# Minibinder replacements against a Photobacterium fimbrial-type adhesion protein

The target is a fimbrial-type adhesion domain-containing protein from Photobacterium.

Target sequence: MSVNKIAFAVLLLSSNYAMAHTAEVTVNISGNIISPGCTVNDNNDETVDFETVDTGQVITGIITETVPVVIDCEMPEIIAGINIKYNPIDTLGSSNGILSTNNEELGIKLLVEGSNLAFDQNYSIDIGNEKQYIHDVTAILIYIGDGSYKDLNPGEFTSKLRITLTYY

Starting binder: MTEEEKAERFAGFLAELLRIGAITPDMRRVILRIYEALGDYELFVNGVAFNLQFRKNLSEEEKARVRRLAARQ

Backbone model:
Amino acid sequence: MSVNKIAFAVLLLSSNYAMAHTAEVTVNISGNIISPGCTVNDNNDETVDFETVDTGQVITGIITETVPVVIDCEMPEIIAGINIKYNPIDTLGSSNGILSTNNEELGIKLLVEGSNLAFDQNYSIDIGNEKQYIHDVTAILIYIGDGSYKDLNPGEFTSKLRITLTYY
Amino acid sequence: MTEEEKAERFAGFLAELLRIGAITPDMRRVILRIYEALGDYELFVNGVAFNLQFRKNLSEEEKARVRRLAARQ
């Protein structure tokens, strides 16, 4: 066997050691970052419609509707505090938990948890670990005129309530 | 109480409200008409007394008298 055959055999072995074998794969990393928080009424405006009410029924004090106030929190366990506040909008003469309406003899008395709803007051909500809390708000039609309910004009009436949710 | 006894007691309550000047004769008639249609004694006593708390022409003393009358019902 010539020296050239030994040298050729050594070159073939050296080539085998010099070759690297590589595998390459991709790992796709994705996710979704959200900003956890709370909403009131899904951040939508709501309508409370008393529909049709006889003027005589107003003076009975029994005509009521529930005002929807639904607080939803995505991660209640990280919420340190919740306040909800109520204010009249565009209704001069609203005070002491009474919304004025476009009808000067018709008011809307508001109760929260069965007590007077104080405007511009922070109501503290303890949601605990629950994802939803309902604030029990009732609207009651009242006659606020000065003596003669016969002067309660028929017609559509409107008022507006601002609900402000603050959480931290 | 029977429904007849409740109706008589409610009429008496309204008569007392009329006597002290908290309601007018027309208010009494209308409230009685609505009571006859819907008939819930406790609801109507409380509702009428509640609504009167917001009347501009009643003094705080008169409003307190209404509340005391309602409480005795």
């Amino acid at each position: 066997m010539s020296v050239n055959k030994i040298a050729f055999a050594v070159l073939l072995l050296s080539s085998n050691y010099a070759m690297a074998h590589t595998a390459e794969v991709t790992v796709n990393i994705s996710g979704n970052i959200i900003s956890p928080g709370c909403t009131v009424n899904d951040n939508n405006d709501e309508t409370v419609d008393f529909e049709t009410v006889d003027t005589g029924q107003v003076i009975t004090g029994i005509i009521t509707e529930t005002v929807p106030v639904v607080i939803d929190c995505e991660m209640p366990e990280i919420i340190a505090g919740i306040n909800i506040k109520y204010n009249p909008i565009d209704t001069l003469g609203s005070s002491n938990g009474i919304l004025s309406t476009n009808n000067e003899e018709l008011g809307i008395k508001l109760l929260v948890e069965g007590s007077n709803l104080a405007f511009d007051q922070n109501y503290s909500i303890d949601i605990g670990n629950e994802k939803q809390y309902i604030h029990d708000v009732t609207a009651i039609l009242i006659y606020i005129g000065d003596g003669s309910y016969k002067d309660l004009n028929p017609g559509e009436f409107t008022s507006k309530l601002r609900i402000t949710l603050t959480y931290y | 109480m029977t429904e007849e006894e409740k109706a008589e007691r409610f009429a008496g309550f309204l008569a007392e409200l009329l006597r002290i000047g908290a309601i007018t004769p027309d208010m009494r008639r209308v409230i009685l008409r609505i009571y006859e249609a819907l008939g819930d004694y406790e609801l109507f006593v409380n509702g009428v007394a509640f609504n009167l708390q917001f009347r501009k022409n009643l003094s705080e003393e008169e409003k307190a008298r209404v509340r005391r009358l309602a409480a005795r019902q």

All structures and outcomes here are computed, not measured, and real binding may differ.

## Arginine 33 to glutamate, asparagine 51 to glutamine

Changing the binder's arginine 33 to glutamate and asparagine 51 to glutamine is predicted to impair binding severely. Originally, Arg33 in helix 2 grazes target Asp54, and Asn51 in helix 3 hydrogen-bonds to the backbone of target Ile59 and Tyr143. The variant cannot be placed reliably. Glutamate might repel Asp54, but neither replacement is isolated. The starting design remains the template for further changes.

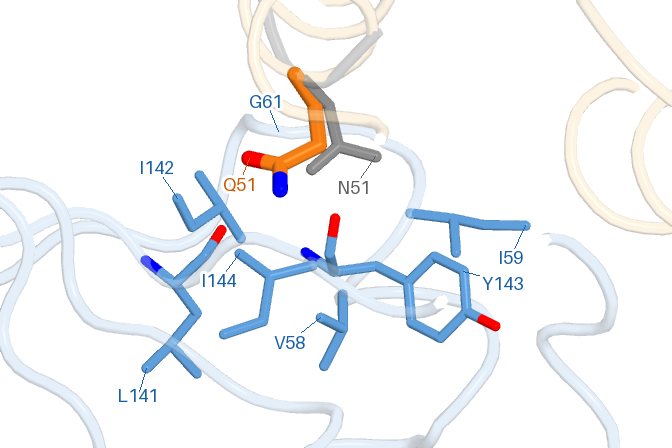
Asparagine 51 to glutamine, overlaid on the earlier pose near Ile59 and Tyr143, with the old side chain gray, the new one orange and target residues blue. Only one of the repeated predictions is pictured each time, with dashes for its possible hydrogen bonds; the text follows the consensus of the predictions, so the two can differ.

## Isoleucine 34 to glutamine, phenylalanine 44 to methionine

With isoleucine 34 to glutamine and phenylalanine 44 to methionine, the variant ranks about level with the template and is set aside. In helix 2, Gln34 keeps target Gln57 and Thr60 but loses Gly56. In helix 3, Met44 keeps target Thr60 but loses Ile62. These peripheral losses seem tolerable together.

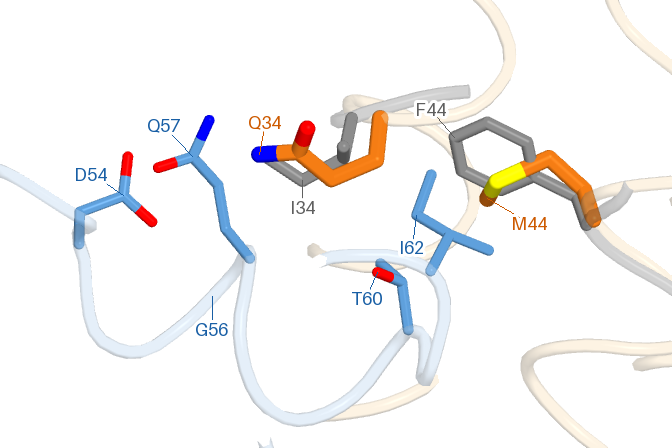
Isoleucine 34 to glutamine and phenylalanine 44 to methionine, with target Gly56, Gln57, Thr60 and Ile62.

## Phenylalanine 44 to isoleucine, phenylalanine 54 to leucine

Phenylalanine 44 to isoleucine with phenylalanine 54 to leucine ranks far lower and is dropped. In helix 3, Phe44 lies against target Thr60 and Ile62, and Phe54 against Ile98, Lys109 and Ile142. Without these rings the model finds no dependable binding mode, perhaps because smaller side chains underfill one or both sites.

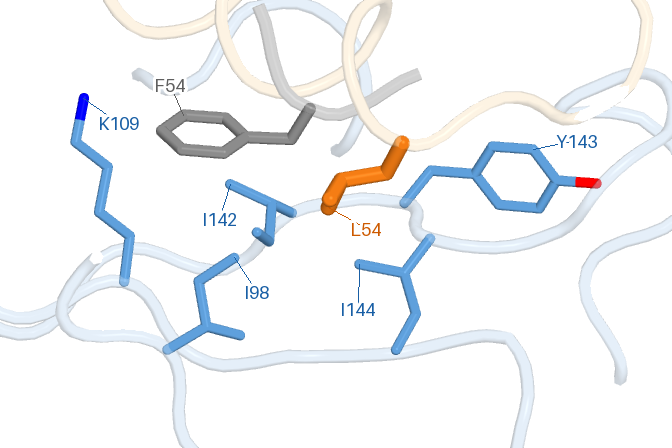
Phenylalanine 54 to leucine, with target Ile98, Lys109 and Ile142.

## Phenylalanine 44 to leucine, lysine 56 to arginine

Phenylalanine 44 to leucine plus lysine 56 to arginine is expected to enhance affinity, and the variant becomes the template. Leu44 retains target Thr60 and Ile62, so a ring appears unnecessary there. In the binder's loop, Lys56 rested against target Asp146, whereas Arg56 hydrogen-bonds to the backbone of Ile144 and pairs its own backbone with Gly145. These bonds may anchor the loop, although either replacement could supply the gain.

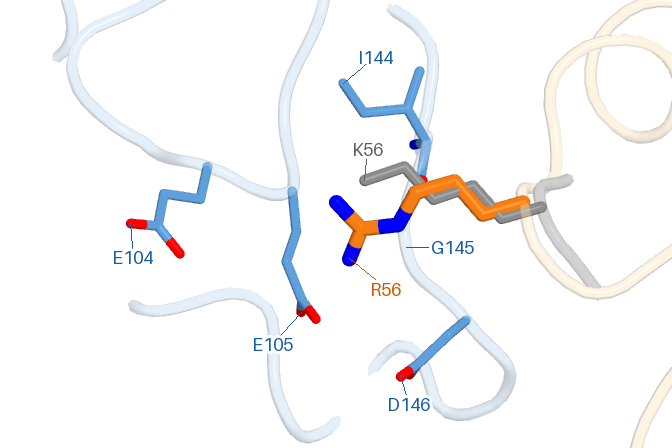
Lysine 56 to arginine, with target Ile144, Gly145 and Asp146.

## Phenylalanine 50 to methionine, arginine 55 to glutamate

Combining phenylalanine 50 to methionine with arginine 55 to glutamate is predicted to weaken binding greatly. In the template, which is kept, Phe50 in helix 3 covers target Lys109 and Ile140. Loop residue Arg55 lies against target Tyr143 and hydrogen-bonds to the backbone of Gly145 and Gly147. The variant's placement is uncertain; losing the ring or bringing negative charge near target Asp146 could be responsible.

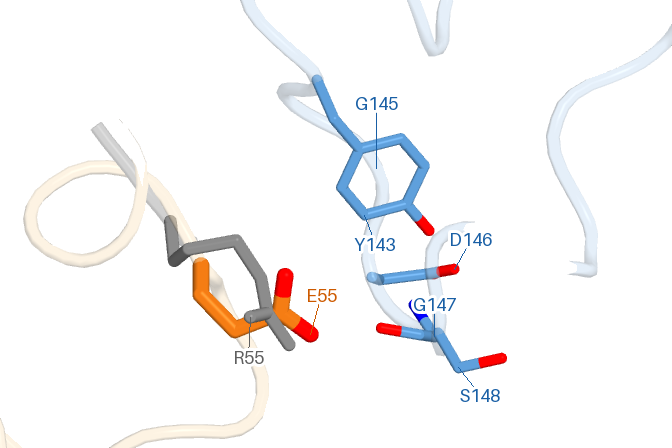
Arginine 55 to glutamate, with target Tyr143, Gly145, Asp146 and Gly147.

## Methionine 27 to leucine

On its own, methionine 27 to leucine underperforms in silico and is not adopted. Both side chains reach from helix 2 to target Ile59, so the contacts do not explain the decline.

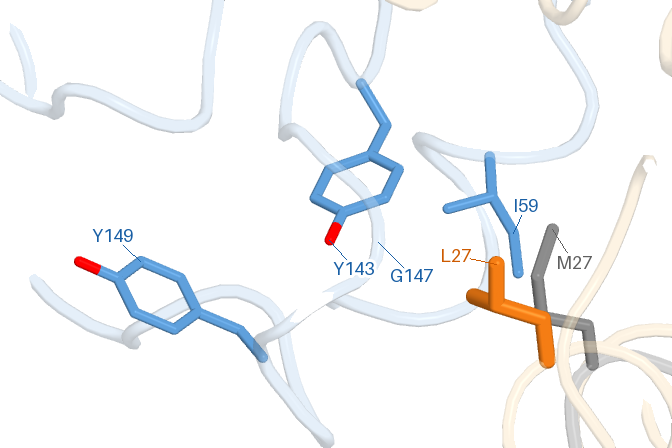
Methionine 27 to leucine, with target Ile59 and Tyr149.

## Methionine 27 to leucine, leucine 38 to valine

Pairing methionine 27 to leucine with leucine 38 to valine is expected to reduce affinity, leaving the template unchanged. Leu27 touches target Tyr149 as well as Ile59, while Val38 loses leucine's faint contact with target Ile62. Binder Asp26, Val30 and Ile31 also lose packing against target Lys150, Gly56 and Ile59, respectively, suggesting that helix 2 sits less snugly.

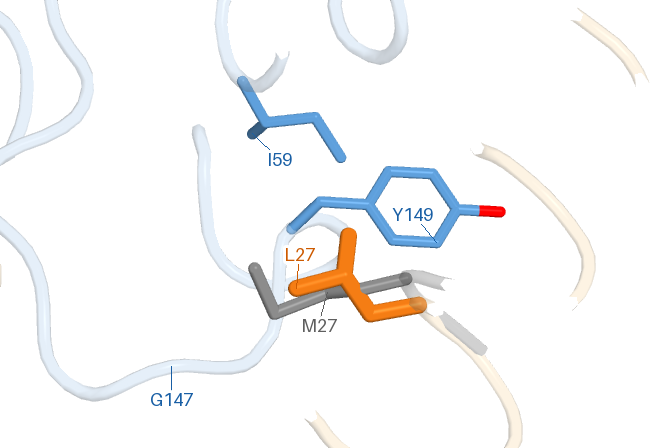
Methionine 27 to leucine, with target Ile59, Gly147 and Tyr149.

## Leucine 38 to valine

Leucine 38 to valine alone leaves predicted binding essentially unchanged and is not retained. Either residue only brushes target Ile62, and binder Ile34 loses target Gln57 at no evident cost. Leu27 is therefore the likelier cause of the preceding decline.

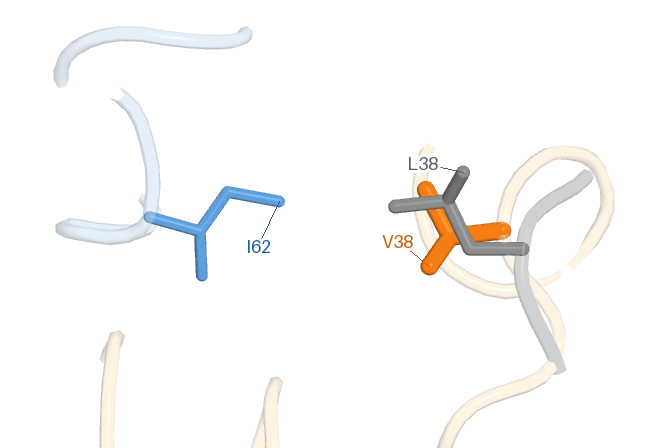
Leucine 38 to valine, with target Ile62.

## Isoleucine 31 to phenylalanine

Isoleucine 31 to phenylalanine ranks far below the template and is discarded. Ile31 in helix 2 nestles against target Ile59, whereas the variant has no trustworthy docked position. The rigid ring may be too bulky for this spot.

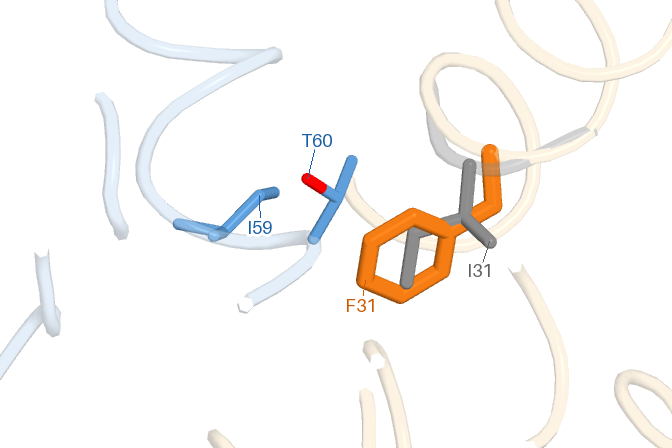
Isoleucine 31 to phenylalanine, with target Ile59 and Thr60.

## Valine 48 to glycine

Changing valine 48 to glycine is expected to reduce affinity sharply, so valine stays. Its backbone hydrogen-bonds to that of target Thr60. Glycine could in principle do the same, yet the modelled complex becomes unreliable. Its flexibility may loosen helix 3, which positions the bond.

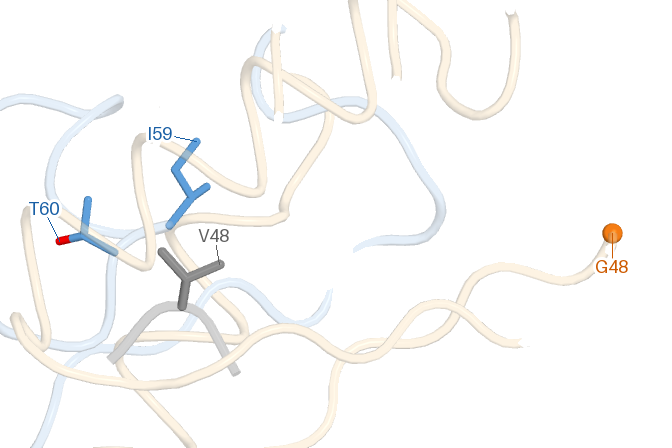
Valine 48 to glycine, superimposed on the earlier pose beside target Ile59 and Thr60.

## Isoleucine 34 to valine, asparagine 51 to glutamine

Together, isoleucine 34 to valine and asparagine 51 to glutamine outperform the template in silico and are carried forward. Val34 keeps target Gln57 and Thr60. The longer Gln51 preserves contact with target Ile59 and Ile142 and the hydrogen bond to Tyr143's backbone, and adds packing against Tyr143. Binder Arg56 gains a salt bridge to target Asp146, while binder Arg55 lets go of Tyr143 and Gly145.

Neither replacement can be credited alone. Gln51 is tolerated here, which casts suspicion on Glu33 in the first variant, although the template differed.

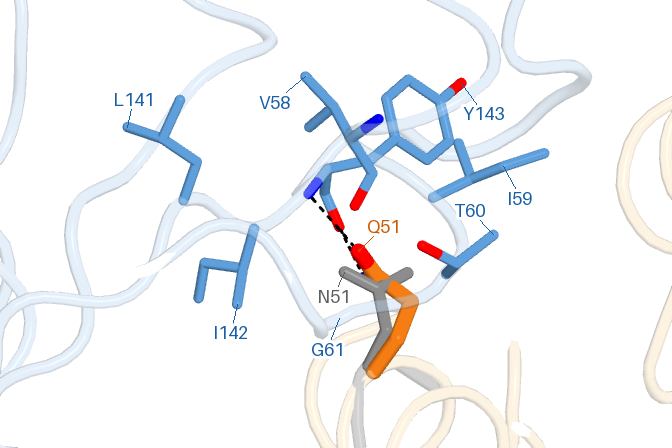
Asparagine 51 to glutamine, with target Ile59, Ile142 and Tyr143.

## Methionine 27 to valine, leucine 44 to threonine

Methionine 27 to valine with leucine 44 to threonine underperforms badly in silico and is dropped. Met27 meets target Ile59, and Leu44 meets Thr60 and Ile62. The variant does not dock convincingly, possibly because valine is too short or threonine too polar for these hydrophobic contacts.

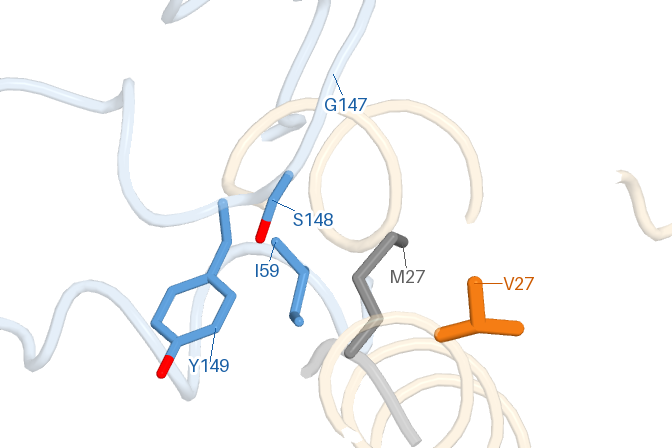
Methionine 27 to valine, overlaid on the earlier pose near target Ile59 and Tyr149.

## Leucine 43 to tryptophan, asparagine 57 to histidine

For leucine 43 to tryptophan plus asparagine 57 to histidine, predicted binding is much weaker, and the template stands. Trp43 in helix 3 still meets target Ile62, its bulk adding no new partner. In the loop, Asn57's hydrogen bond to the backbone of target Asp146 gives way to a glancing contact from His57. Either change may contribute.

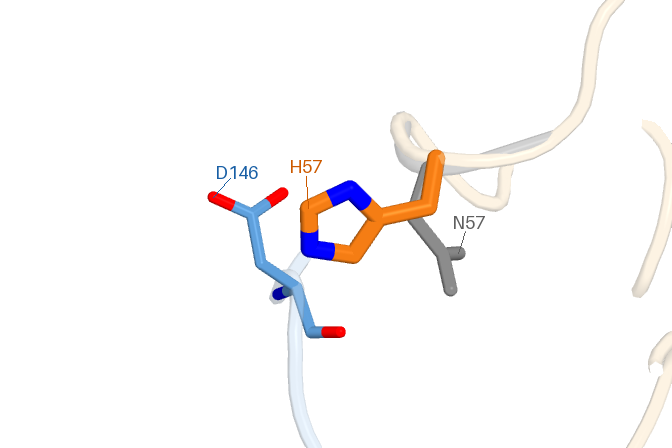
Asparagine 57 to histidine, with target Asp146.

## Isoleucine 31 to phenylalanine, with Val34 and Gln51

On this template, isoleucine 31 to phenylalanine is again predicted to impair binding severely and is rejected. The ring reaches target Thr60 as well as Ile59, but binder Met27 loses Ile59 and binder Val34 loses target Gln57. This fits the idea that extra bulk displaces neighboring parts of helix 2.

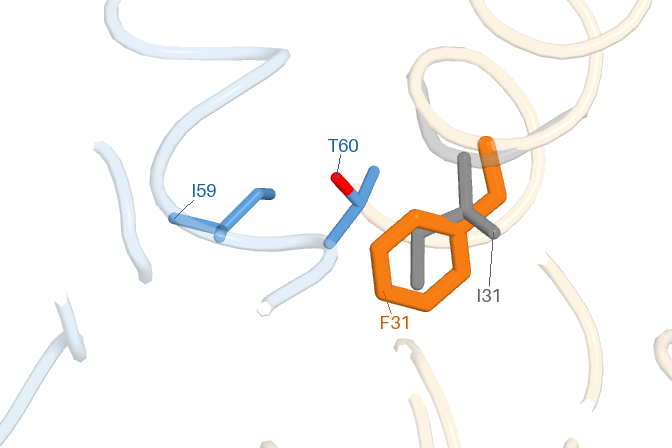
Isoleucine 31 to phenylalanine, with target Ile59 and Thr60.

## Aspartate 26 to asparagine, phenylalanine 54 to valine

Aspartate 26 to asparagine with phenylalanine 54 to valine ranks far lower and is not kept. Neutral asparagine cannot reproduce Asp26's salt bridge from helix 2 to target Lys150, and valine probably cannot span target Ile98, Lys109 and Ile142 as Phe54 does. No credible complex emerges, and the two effects cannot be separated.

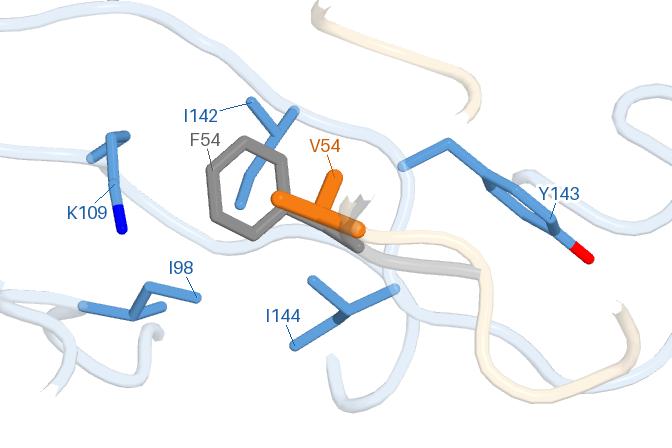
Phenylalanine 54 to valine, with target Ile98, Lys109 and Ile142.

## Valine 34 to glutamine, arginine 55 to valine

Valine 34 to glutamine and arginine 55 to valine are jointly predicted to improve binding, giving a new template. Gln34 adds target Gly56 to Gln57 and Thr60. Val55 trades arginine's hydrogen bond to target Gly147 for packing against Tyr143. Binder Met27 gains target Tyr149, and binder Arg56 exchanges its Asp146 salt bridge for packing and backbone bonding with Gly145.

Gln34 earlier belonged to a neutral pair, so its share is unclear. Position 55 apparently does not need a positive charge.

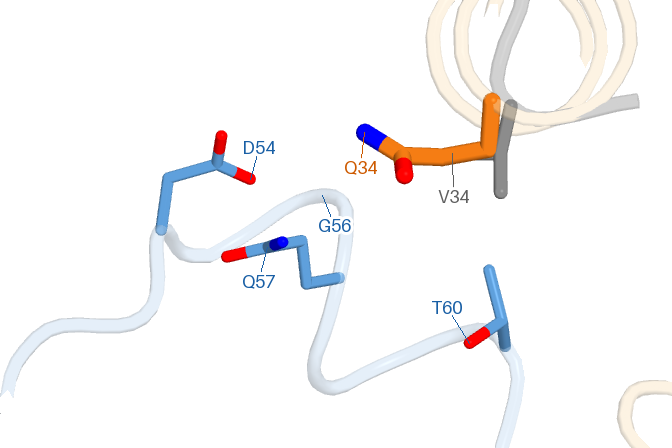
Valine 34 to glutamine, with target Gly56, Gln57 and Thr60.

## Phenylalanine 54 to isoleucine, arginine 56 to tyrosine

Phenylalanine 54 to isoleucine plus arginine 56 to tyrosine is expected to reduce affinity greatly and is discarded. Isoleucine offers less surface to target Ile98, Lys109 and Ile142. Tyrosine cannot form the salt bridge Arg56 now makes with target Glu105, and may disturb the bonds to Ile144 and Gly145. With the variant's position unresolved, either explanation remains possible.

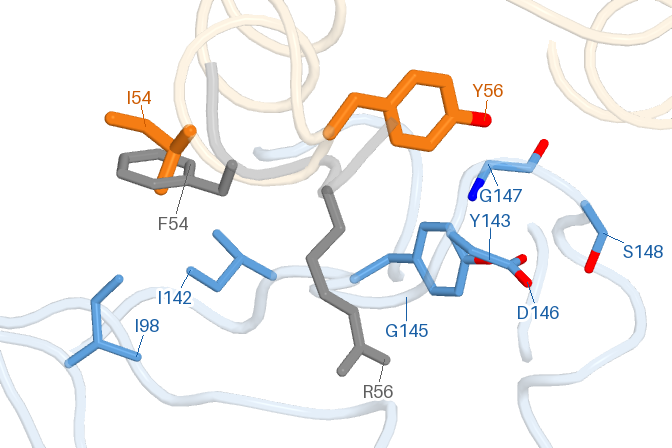
Phenylalanine 54 to isoleucine and arginine 56 to tyrosine, laid over the earlier pose near target Ile98, Ile142 and Gly145.

## Methionine 27 to phenylalanine

The single replacement methionine 27 to phenylalanine is predicted to strengthen binding and is adopted. Phe27 keeps target Ile59 and Tyr149, and binder Ile31 gains target Thr60, while binder Asn57 loses its hydrogen bond to target Asp146. A broad aromatic face may fill this site better than methionine or leucine.

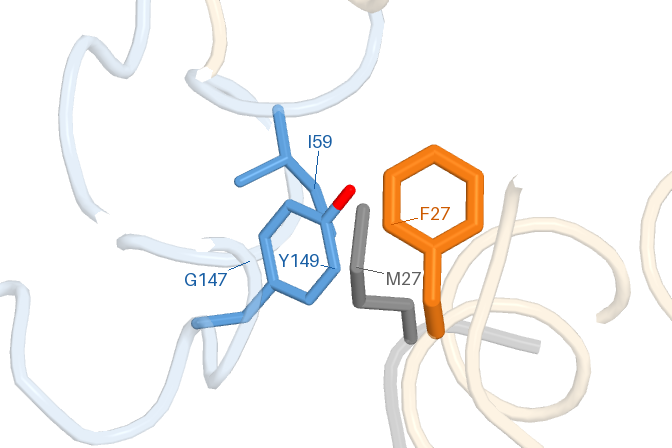
Methionine 27 to phenylalanine, with target Ile59, Gly147 and Tyr149.

## What the predictions favor

The best design carries Phe27, Gln34, Leu44, Gln51, Val55 and Arg56. It ranks far above the starting binder, with a confidently modelled interface.

Final binder: MTEEEKAERFAGFLAELLRIGAITPDFRRVILRQYEALGDYELLVNGVAFQLQFVRNLSEEEKARVRRLAARQ

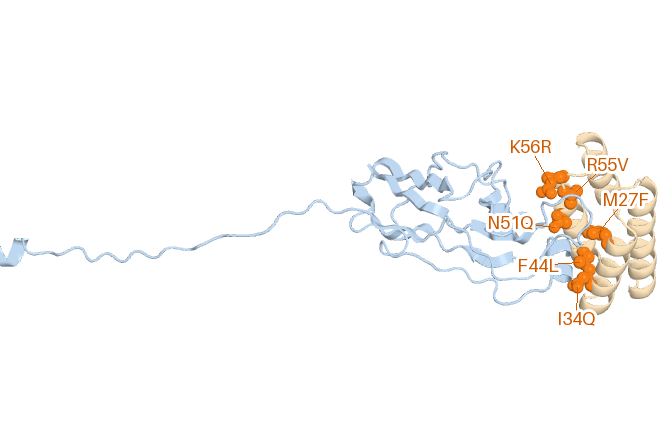
The final complex, with the target pale blue, the binder pale orange and side chains that differ from the start as orange spheres.

Around target Ile59, Thr60 and Ile62, the predictions favor hydrophobic side chains of matched size: phenylalanine at binder position 27, isoleucine at 31, leucine at 43 and 44, and valine at 48 to support a backbone hydrogen bond. Nearby, Gln34 lies along target Gly56, Gln57 and Thr60.

The target strands bearing Ile98, Lys109, Ile140 and Ile142 appear to suit the rings of binder Phe50 and Phe54, although these were only changed in pairs. Binder Gln51 and Val55 engage target Tyr143. Complementary charges complete the interface, with binder Asp26 facing target Lys150 and binder Arg56 facing Glu105 while bonding to the target's loop backbone.

The clearest binder residues to avoid are leucine at 27, phenylalanine at 31 and glycine at 48. Paired variants also caution against smaller side chains at 50 and 54, glutamate at 33 or 55, and removing the charge at 26 or 56.